Side-chain preferences of a nanobody modelled against a polyketide cyclase family protein

The target was a protein of the polyketide cyclase / dehydrase and lipid transport family. Its site comprised a hydrophobic stretch of strands, a neighbouring helix with both charged and nonpolar side chains, and several loops, one of which presented an aspartate.

Target sequence: MKKISISFELPTVSMPHKIWPYFTDFSLRKLWETDLEEFTITGEMKSGVNGLFKLENMPAMKVVLSTVLINRELTERFDIPDIGALFFSHQIIEYSDNKYAIKAVIELEPTVELSNKVCYDFLKNISNDIIDKAFLLKELVEK

Starting nanobody (VHH): DVQLQASGGGSVQAGGSLRLSCVASQNIFRFFLLGWYRQVPGSQRERVALIHEDWTKYAGSVEGRFTISRDNAKNSIYLQMNNLKPEDSAVYYCRATSFPFYWGQGTQVTVSS

Here is the predicted structure of the unmutated complex.
């Protein structure tokens, strides 16, 4: 299997320019990603920039911001040992005037011969945390 | 958070056997890719064996000699190491991999010729 993903959307009336800083500004991001200890980049905020990402109780990890589209998408790539490339995509979707959504996508590109079951269980294991954080983000941006 | 405790290392002569154990602080085996890794000083850790439920995978250098297994009731995985060779000498670590992932403390295996 080449790629597998899960996604969900939360509707919001909040404007993209109000939401976007919550993806990219550490002080605002920490408000909804509360276990975040470090999120720094090694250059300009643009697609392909490298950085460092650290959650509580885990080692710091290299991250690549594989997509940076201002007010639309921030996608973060992690290389997970013996699993593959893991992408967390934070998206702002516009349906019509004043009708937006916050979309979260988790995508796995396995780089080892893993069974489909391993891949599915891996994605299930991380999805609950991502969903919880997205609900908190919605509350913050709608204040 | 998740803690892993590896044990069972020691010294044996070539051709001997050892069994390593790794106990997790909580039941994580359904959702994590579990495994054994080893490291000699000055080298990167290398994969020895992986397990997820009934799926297993081995490094070519140990296939047929090592067996990974699990006991969900004891929150444990094991590495049975048979026909040991001096090149198997290393510190052995267990790991539980998801996002995030966790390492156990190492246990030393020394195989004398």
């Amino acid at each position: 299997m080449k790629k597998i993903s899960i996604s969900f959307e939360l509707p919001t009336v909040s404007m993209p320019h109000k939401i976007w800083p919550y993806f990219t500004d550490f002080s605002l991001r920490k408000l909804w990603e509360t276990d975040l200890e470090e999120f720094t980049i090694t250059g300009e905020m643009k697609s392909g920039v490298n950085g460092l990402f650290k959650l509580e109780n885990m080692p710091a990890m290299k991250v690549v911001l594989s997509t940076v589209l201002i007010n639309r998408e921030l996608t973060e790539r992690f290389d997970i040992p013996d699993i593959g490339a893991l992408f967390f995509s934070h998206q702002i979707i516009e349906y019509s005037d004043n009708k937006y959504a916050i979309k979260a996508v988790i995508e796995l590109e396995p780089t080892v011969e893993l069974s489909n079951k391993v891949c599915y269980d891996f994605l299930k294991n991380i999805s609950n945390d991502i969903i919880d954080k997205a609900f908190l983000l919605k509350e913050l941006v709608e204040k | 958070d998740v803690q892993l405790q590896a044990s069972g290392g020691g010294s044996v002569q070539a051709g001997g056997s050892l069994r390593l154990s790794c106990v997790a602080s909580q039941n994580i085996f359904r959702f994590f890719l579990l495994g054994w890794y080893r490291q000699v000083p000055g080298s990167q850790r290398e994969r020895v064996a992986l397990i997820h439920e009934d799926w297993t995978k081995y490094a070519g250098s140990v296939e047929g000699r090592f067996t990974i297994s699990r006991d969900n009731a004891k929150n444990s995985i094991y590495l049975q190491m048979n026909n040991l060779k001096p090149e198997d000498s290393a510190v052995y670590y267990c790991r539980a991999t998801s996002f995030p992932f966790y390492w156990g403390q190492g246990t030393q295996v020394t195989v004398s010729s």

All structures and binding outcomes were computational predictions, and none was measured. Numbering runs sequentially along each chain, without an antibody scheme, and residues belong to the nanobody unless assigned to the target.

In the starting model, CDR3 placed F99 against the strands, while F31, H52 and E53 met the helix. Y37, R47 and R95 converged on target D82. Each candidate was made from the parent, meaning the best design up to that point.

1. The first candidate combined F31Y in CDR1 with F99V in CDR3. F31 had rested on target D121, K124 and N125, and F99 on target M61, F78, I80, L86 and F88. Binding was predicted to be far worse, and no reliable complex emerged. Valine may have been too short for the hydrophobic patch, although the added hydroxyl at position 31 could also have mattered.

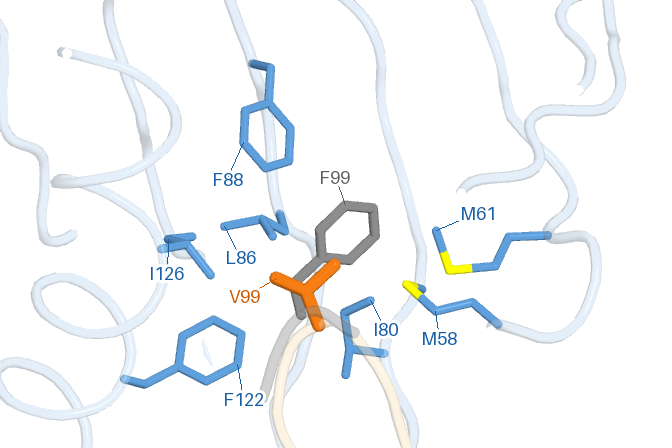
F99V beside target M61, I80, L86 and F88, with the old side chain gray, the new one orange and target residues blue. Each close-up shows one of several predicted models, with close polar atoms joined by dashes; a bond that most other predictions lack is treated as absent in the text.

2. R30N and R95W replaced two arginines. R30 had only grazed target D121, whereas R95 had hydrogen-bonded to the backbone of target P81 and formed a salt bridge with target D82. This candidate was predicted to bind worse. N30 made no lasting contact, W95 lay against target I83, and Y37 lost its hydrogen bond to target D82. New nonpolar contacts apparently failed to repay the disturbed polar network.

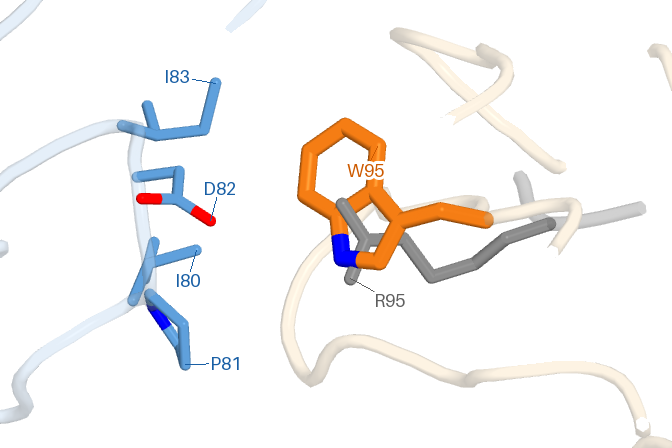
R95W with target I80, P81, D82 and I83.

3. F101V and Y102N altered the end of CDR3, where F101 had leaned on target P81 and Y102 had brushed target N57. The pair was predicted to bind far worse and could not be placed with confidence. Such modest contacts did not explain so large a loss; one or both rings may have supported the loop's shape.

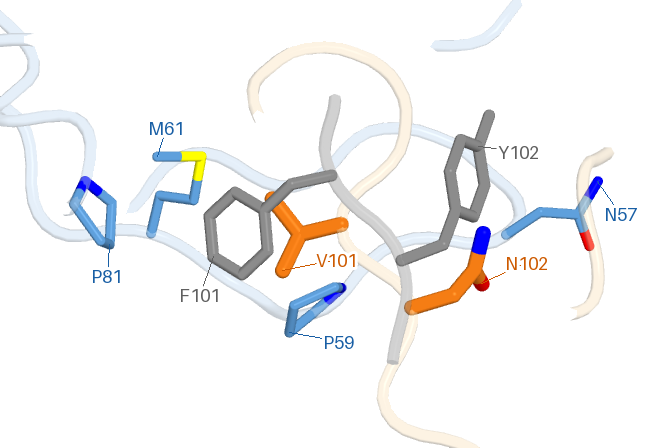
F101V and Y102N overlaid on the parent's pose, near target N57, P59, M61 and P81.

4. H52R in CDR2 was paired with R95K. H52 had touched target K117, V118 and D121, hydrogen-bonding to the last, and R95 had engaged target P81 and D82. Predicted binding was far worse, with no dependable pose. Although both new residues could pair with aspartate, their shapes may not have suited the existing hydrogen-bond geometry.

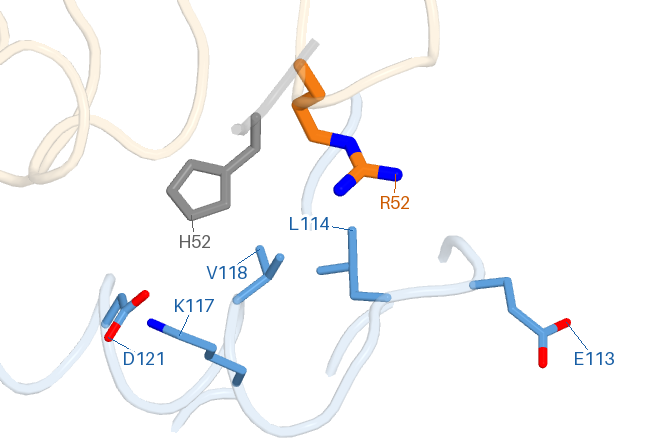
H52R with target L114, K117, V118 and D121.

5. L50G and W55L both fell in CDR2. L50 had made marginal contact with target D82, while W55 had covered target L114, S115 and V118. The candidate was predicted to bind far worse, and its orientation was uncertain. Loss of the broad indole surface, or a strand loosened by glycine, could have been responsible.

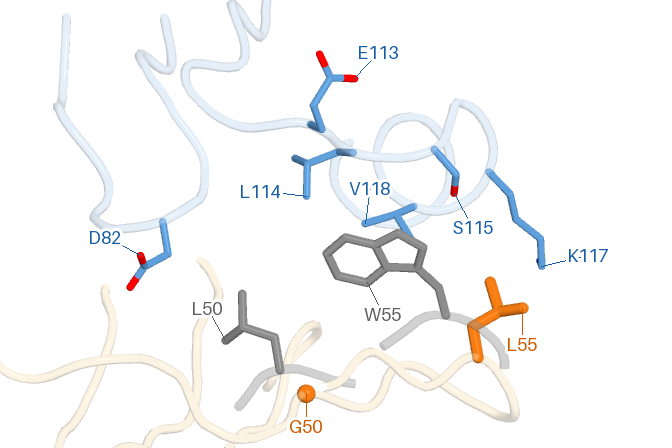
W55L and L50G with target D82, L114, S115 and V118.

6. L50K and F99V changed the leucine at the edge of target D82 and the phenylalanine on the target's hydrophobic strands. Far worse binding was predicted, without a credible complex. A second loss involving V99 strengthened the suspicion that valine suited this patch poorly, though the lysine's effect could not be separated.

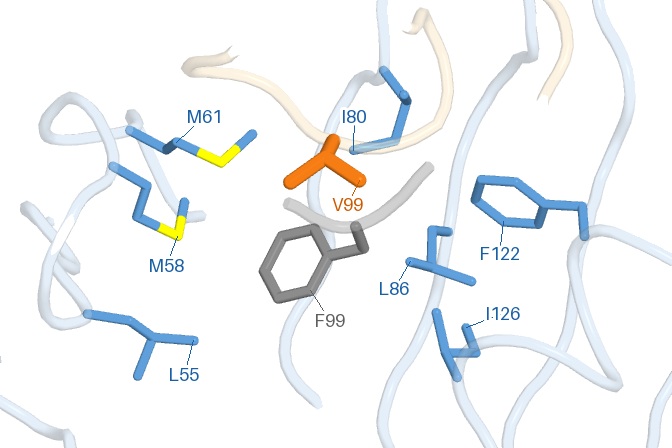
F99V superimposed on the parent's pose, among target M58, M61, I80 and L86.

7. F32Y and L33I were neighbouring edits in CDR1. F32 had skimmed target N125, and L33 had lain against target D82 and I83. This candidate was predicted to bind better and became the parent. Y32 remained peripheral, but I33 contacted target I83, V118 and F122. F99 also gained target I126 and F101 gained target I80, although R95 lost its salt bridge. Wider nonpolar packing between strand and helix plausibly accounted for the gain.

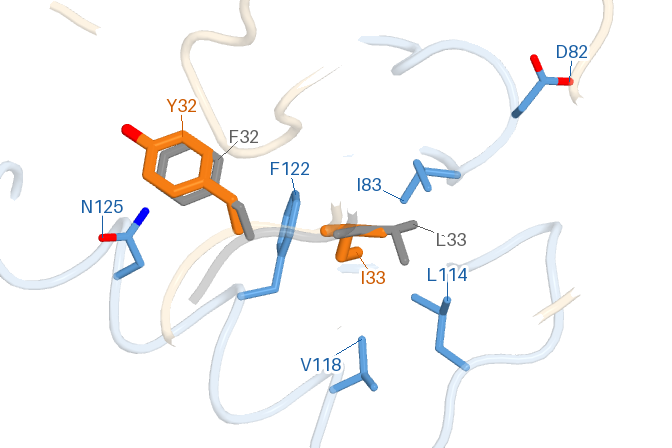
L33I and F32Y with target D82, I83, V118, F122 and N125.

8. I33L restored the earlier leucine, alongside S98N. I33 had spanned target I83, V118 and F122, and S98 had hydrogen-bonded to target N125. Binding was predicted to be far worse than the parent's. N98 kept that hydrogen bond, while L33 retained only target I83. Lost helix contact may have contributed, as may the fit of a larger residue within CDR3.

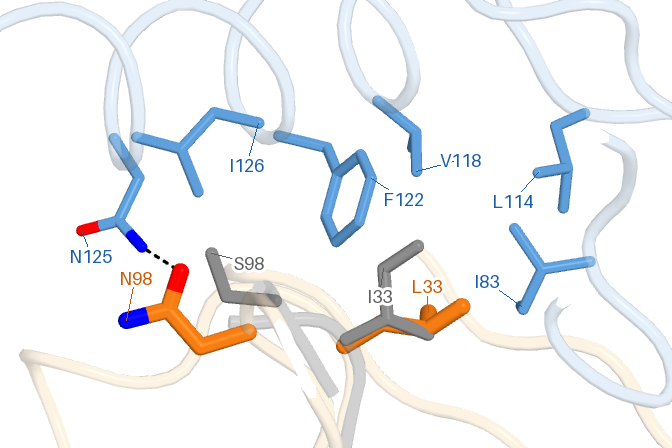
I33L and S98N with target I83, V118, F122 and N125.

9. I33F came with Y102Q. The isoleucine had sat among target I83, V118 and F122, and the tyrosine against target N57. The result was predicted to bind far worse and had no well-defined pose. A phenyl ring may have crowded position 33, or CDR3 may have depended on its tyrosine.

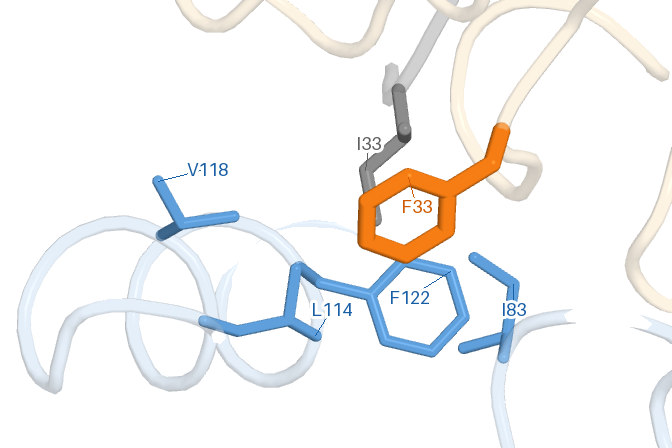
I33F with target I83, L114, V118 and F122.

10. Y32W was combined with F99L. Y32 had scarcely reached target N125, whereas F99 had contacted a broad patch including target F53, L55, M61, F78, I80, L86 and F88. Better binding was predicted, and both edits passed into the new parent. The pose shifted, with W32 lying against target I83, L108, L114, V118 and F122 and hydrogen-bonding to the backbone of target V118. L99 kept target M61, F78, I80 and L86, while P100 gained target P59. A larger CDR1 residue and a smaller CDR3 residue may together have allowed a closer fit.

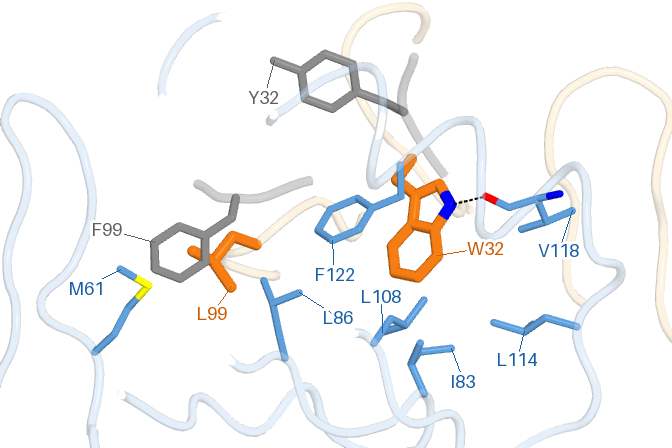
F99L and Y32W with target M61, I83, L86, L108, V118 and F122.

11. L99I and P100F edited adjacent CDR3 residues. L99 had contacted target M61, F78, I80 and L86, and P100 target M58 and P59. The candidate was predicted to bind far worse. F100 added target L55 and M61, but I99 touched only target L86 and F88, and W32 lost target I83, L108 and L114. Altered branching or the loss of proline's rigidity seemed to have unsettled packing as far away as CDR1.

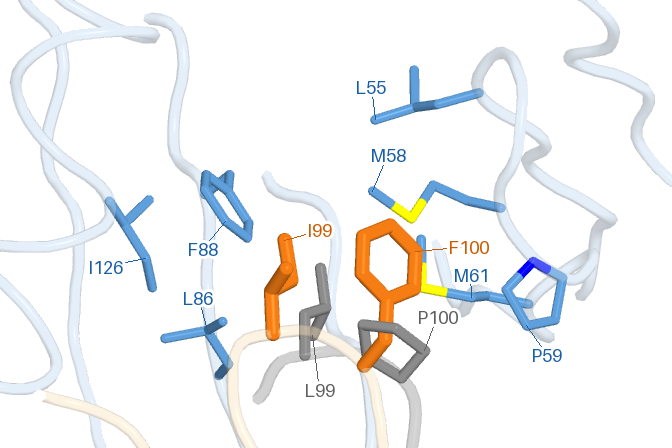
L99I and P100F with target L55, M58, P59, M61, L86 and F88.

12. W55M and L99T replaced the tryptophan on target L114 and V118 and the leucine on the target's strands. Predicted binding was far worse, and no trustworthy placement was found. Threonine would have brought a hydroxyl into nonpolar surroundings, a likely cost in addition to the missing indole.

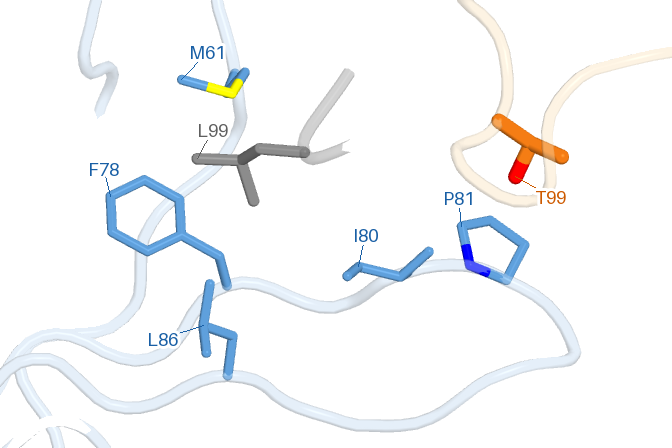
L99T laid onto the parent's pose, beside target M61, F78, I80 and L86.

13. W32V and F101S exchanged two aromatic residues for small ones. W32 had been surrounded by target I83, L108, L114, V118 and F122, and F101 had touched target P81. The candidate was predicted to bind about as well as the parent, which was retained. V32 met target D121, F122 and N125, while S101 grazed target I80. I33 regained target F122 and R30 formed a backbone hydrogen bond with target N125, possibly in compensation. Neither ring appeared indispensable.

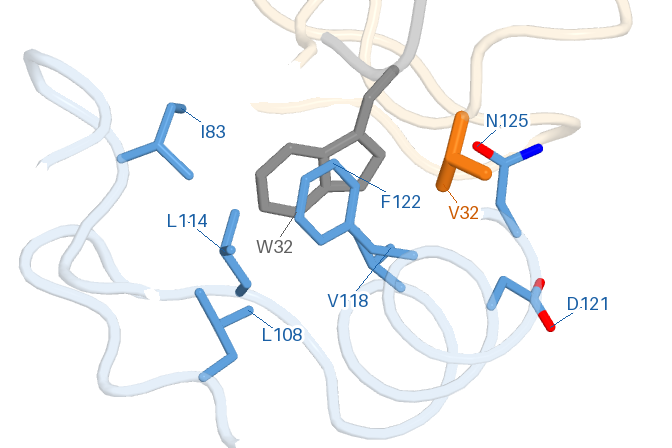
W32V with target I83, L108, L114, D121, F122 and N125.

14. R95K accompanied L99V. R95 had hydrogen-bonded to the backbone of target P81, and L99 had rested on target M61, F78, I80 and L86. Far worse binding was predicted. K95 preserved the bond and added a salt bridge to target D82, but Y37 lost its hydrogen bond there. V99 gave up target F78 and I80 while gaining target F122, again suggesting that valine lacked the reach for the strands.

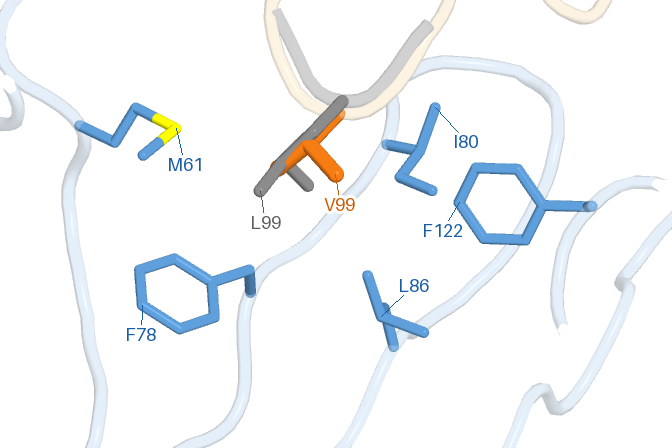
L99V with target M61, F78, I80, L86 and F122.

15. S98Q and P100R flanked L99. S98 had lightly touched target I80 and F122, and P100 had sat against target M58 and P59. This pair was predicted to bind far worse, leaving the pose unresolved. Long polar side chains may have fitted badly beside the hydrophobic patch, and removing proline may have relaxed the loop.

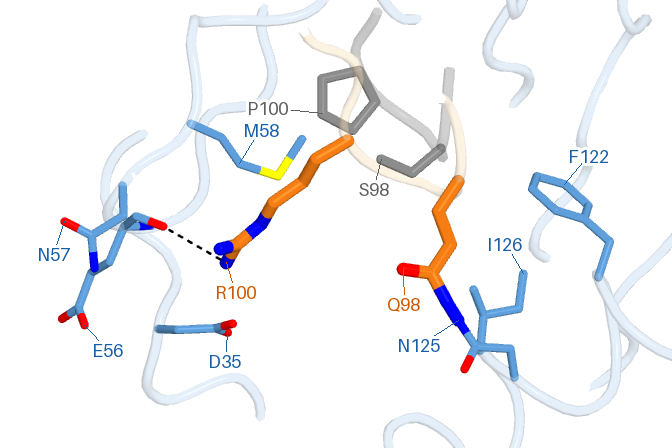
P100R and S98Q with target E56, N57, M58, F122 and N125.

16. I33L was tried with F101M. I33 had contacted target I83, L114 and V118, and F101 target P81. Predicted binding was essentially unchanged, and the parent stayed. L33 touched only target I83, while M101 maintained the contact with target P81. Leucine was thus tolerated here, suggesting either that S98N had driven the loss in candidate 8 or that W32 now covered the helix sufficiently.

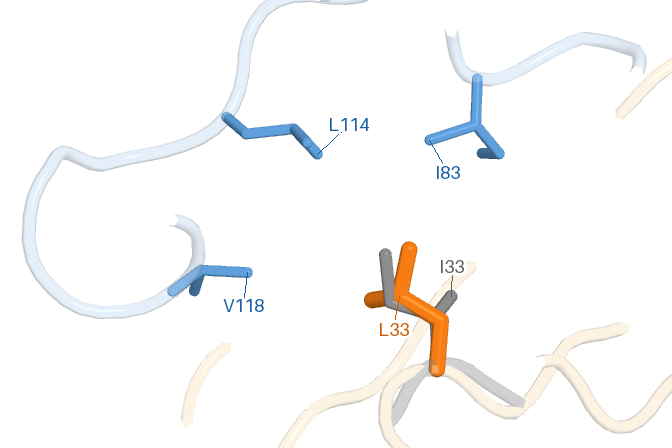
I33L with target I83, L114 and V118.

17. I33D was joined by K57R in CDR2. I33 had faced target I83, L114 and V118, and K57 had touched target V112. The candidate was predicted to bind far worse, with no convincing complex. Burying a carboxylate among nonpolar residues seemed a likelier cause than exchanging one basic residue for another.

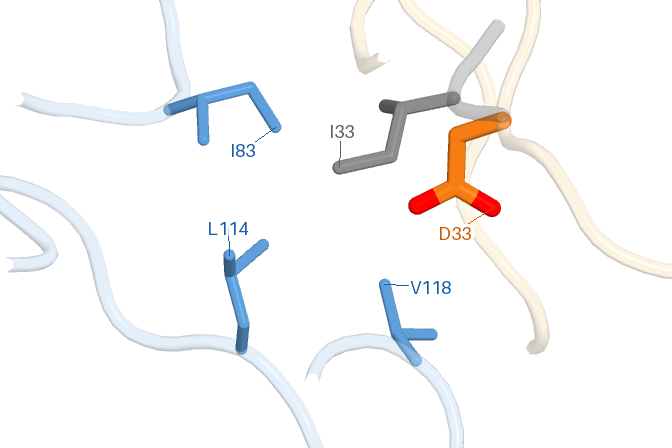
I33D with target I83, L114 and V118.

18. T56K was paired with the reversion L99F. T56 had made no persistent target contact, while L99 had lain on target M61, F78, I80 and L86. Binding was predicted to be worse. K56 likewise found no steady partner; F99 gained target L55 and F88 but lost target I80, and I33 lost target I83. Leucine probably suited this pose better, although an indirect effect of lysine remained possible.

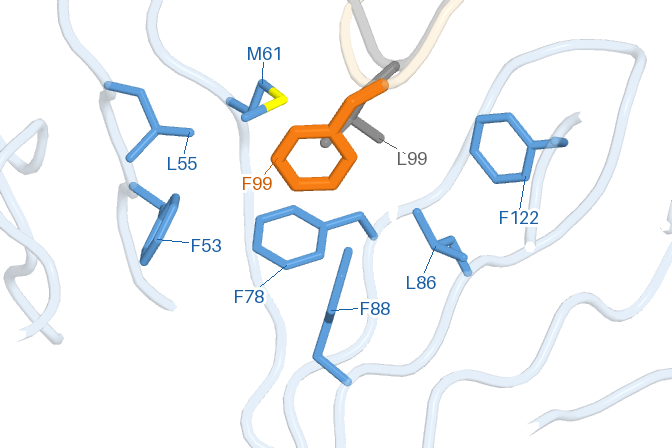
L99F with target L55, M61, F78, L86 and F88.

The best design overall was candidate 10, which carried F32W, L33I and F99L relative to the start. Its interface was modelled with confidence, and it was predicted to bind far better than the starting nanobody.

Final sequence: DVQLQASGGGSVQAGGSLRLSCVASQNIFRFWILGWYRQVPGSQRERVALIHEDWTKYAGSVEGRFTISRDNAKNSIYLQMNNLKPEDSAVYYCRATSLPFYWGQGTQVTVSS

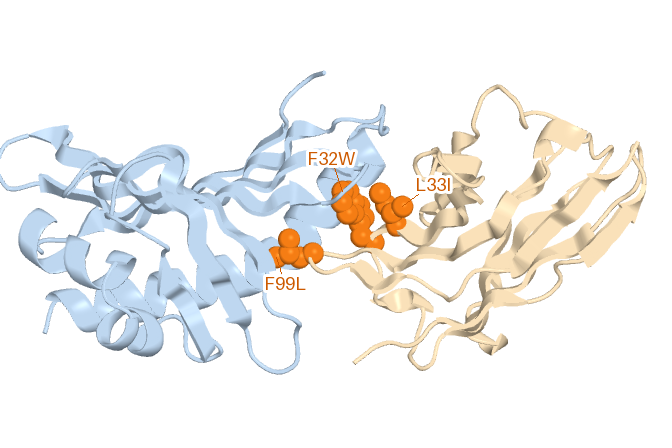
The whole final complex, with the target pale blue, the nanobody pale orange and side chains differing from the start shown as orange spheres.

Because edits always came in pairs, the preferences of individual positions remained inferences. The predictions favored two hydrophobic contact regions beside a polar network. On the strands around target M61, F78, I80 and L86, they favored leucine at position 99, with phenylalanine workable, flanked by a small S98 and a rigid P100. Between target I83 and the helix, they favored W32 and a medium aliphatic residue at position 33. In the network, Y37 and R47 held target D82, and R95 bonded to the backbone of target P81. Along the helix and its adjoining loop, H52 bonded to target D121, E53 paired with target K117, and W55 covered target L114 and V118.

Positions 32 and 101 allowed some latitude in the combinations tried. The predictions disfavored candidates with β-branched residues (valine, isoleucine or threonine) at 99, an aromatic or acidic residue at 33, or larger side chains at 98 or 100, as well as those that replaced L50, H52, W55, R95 or Y102.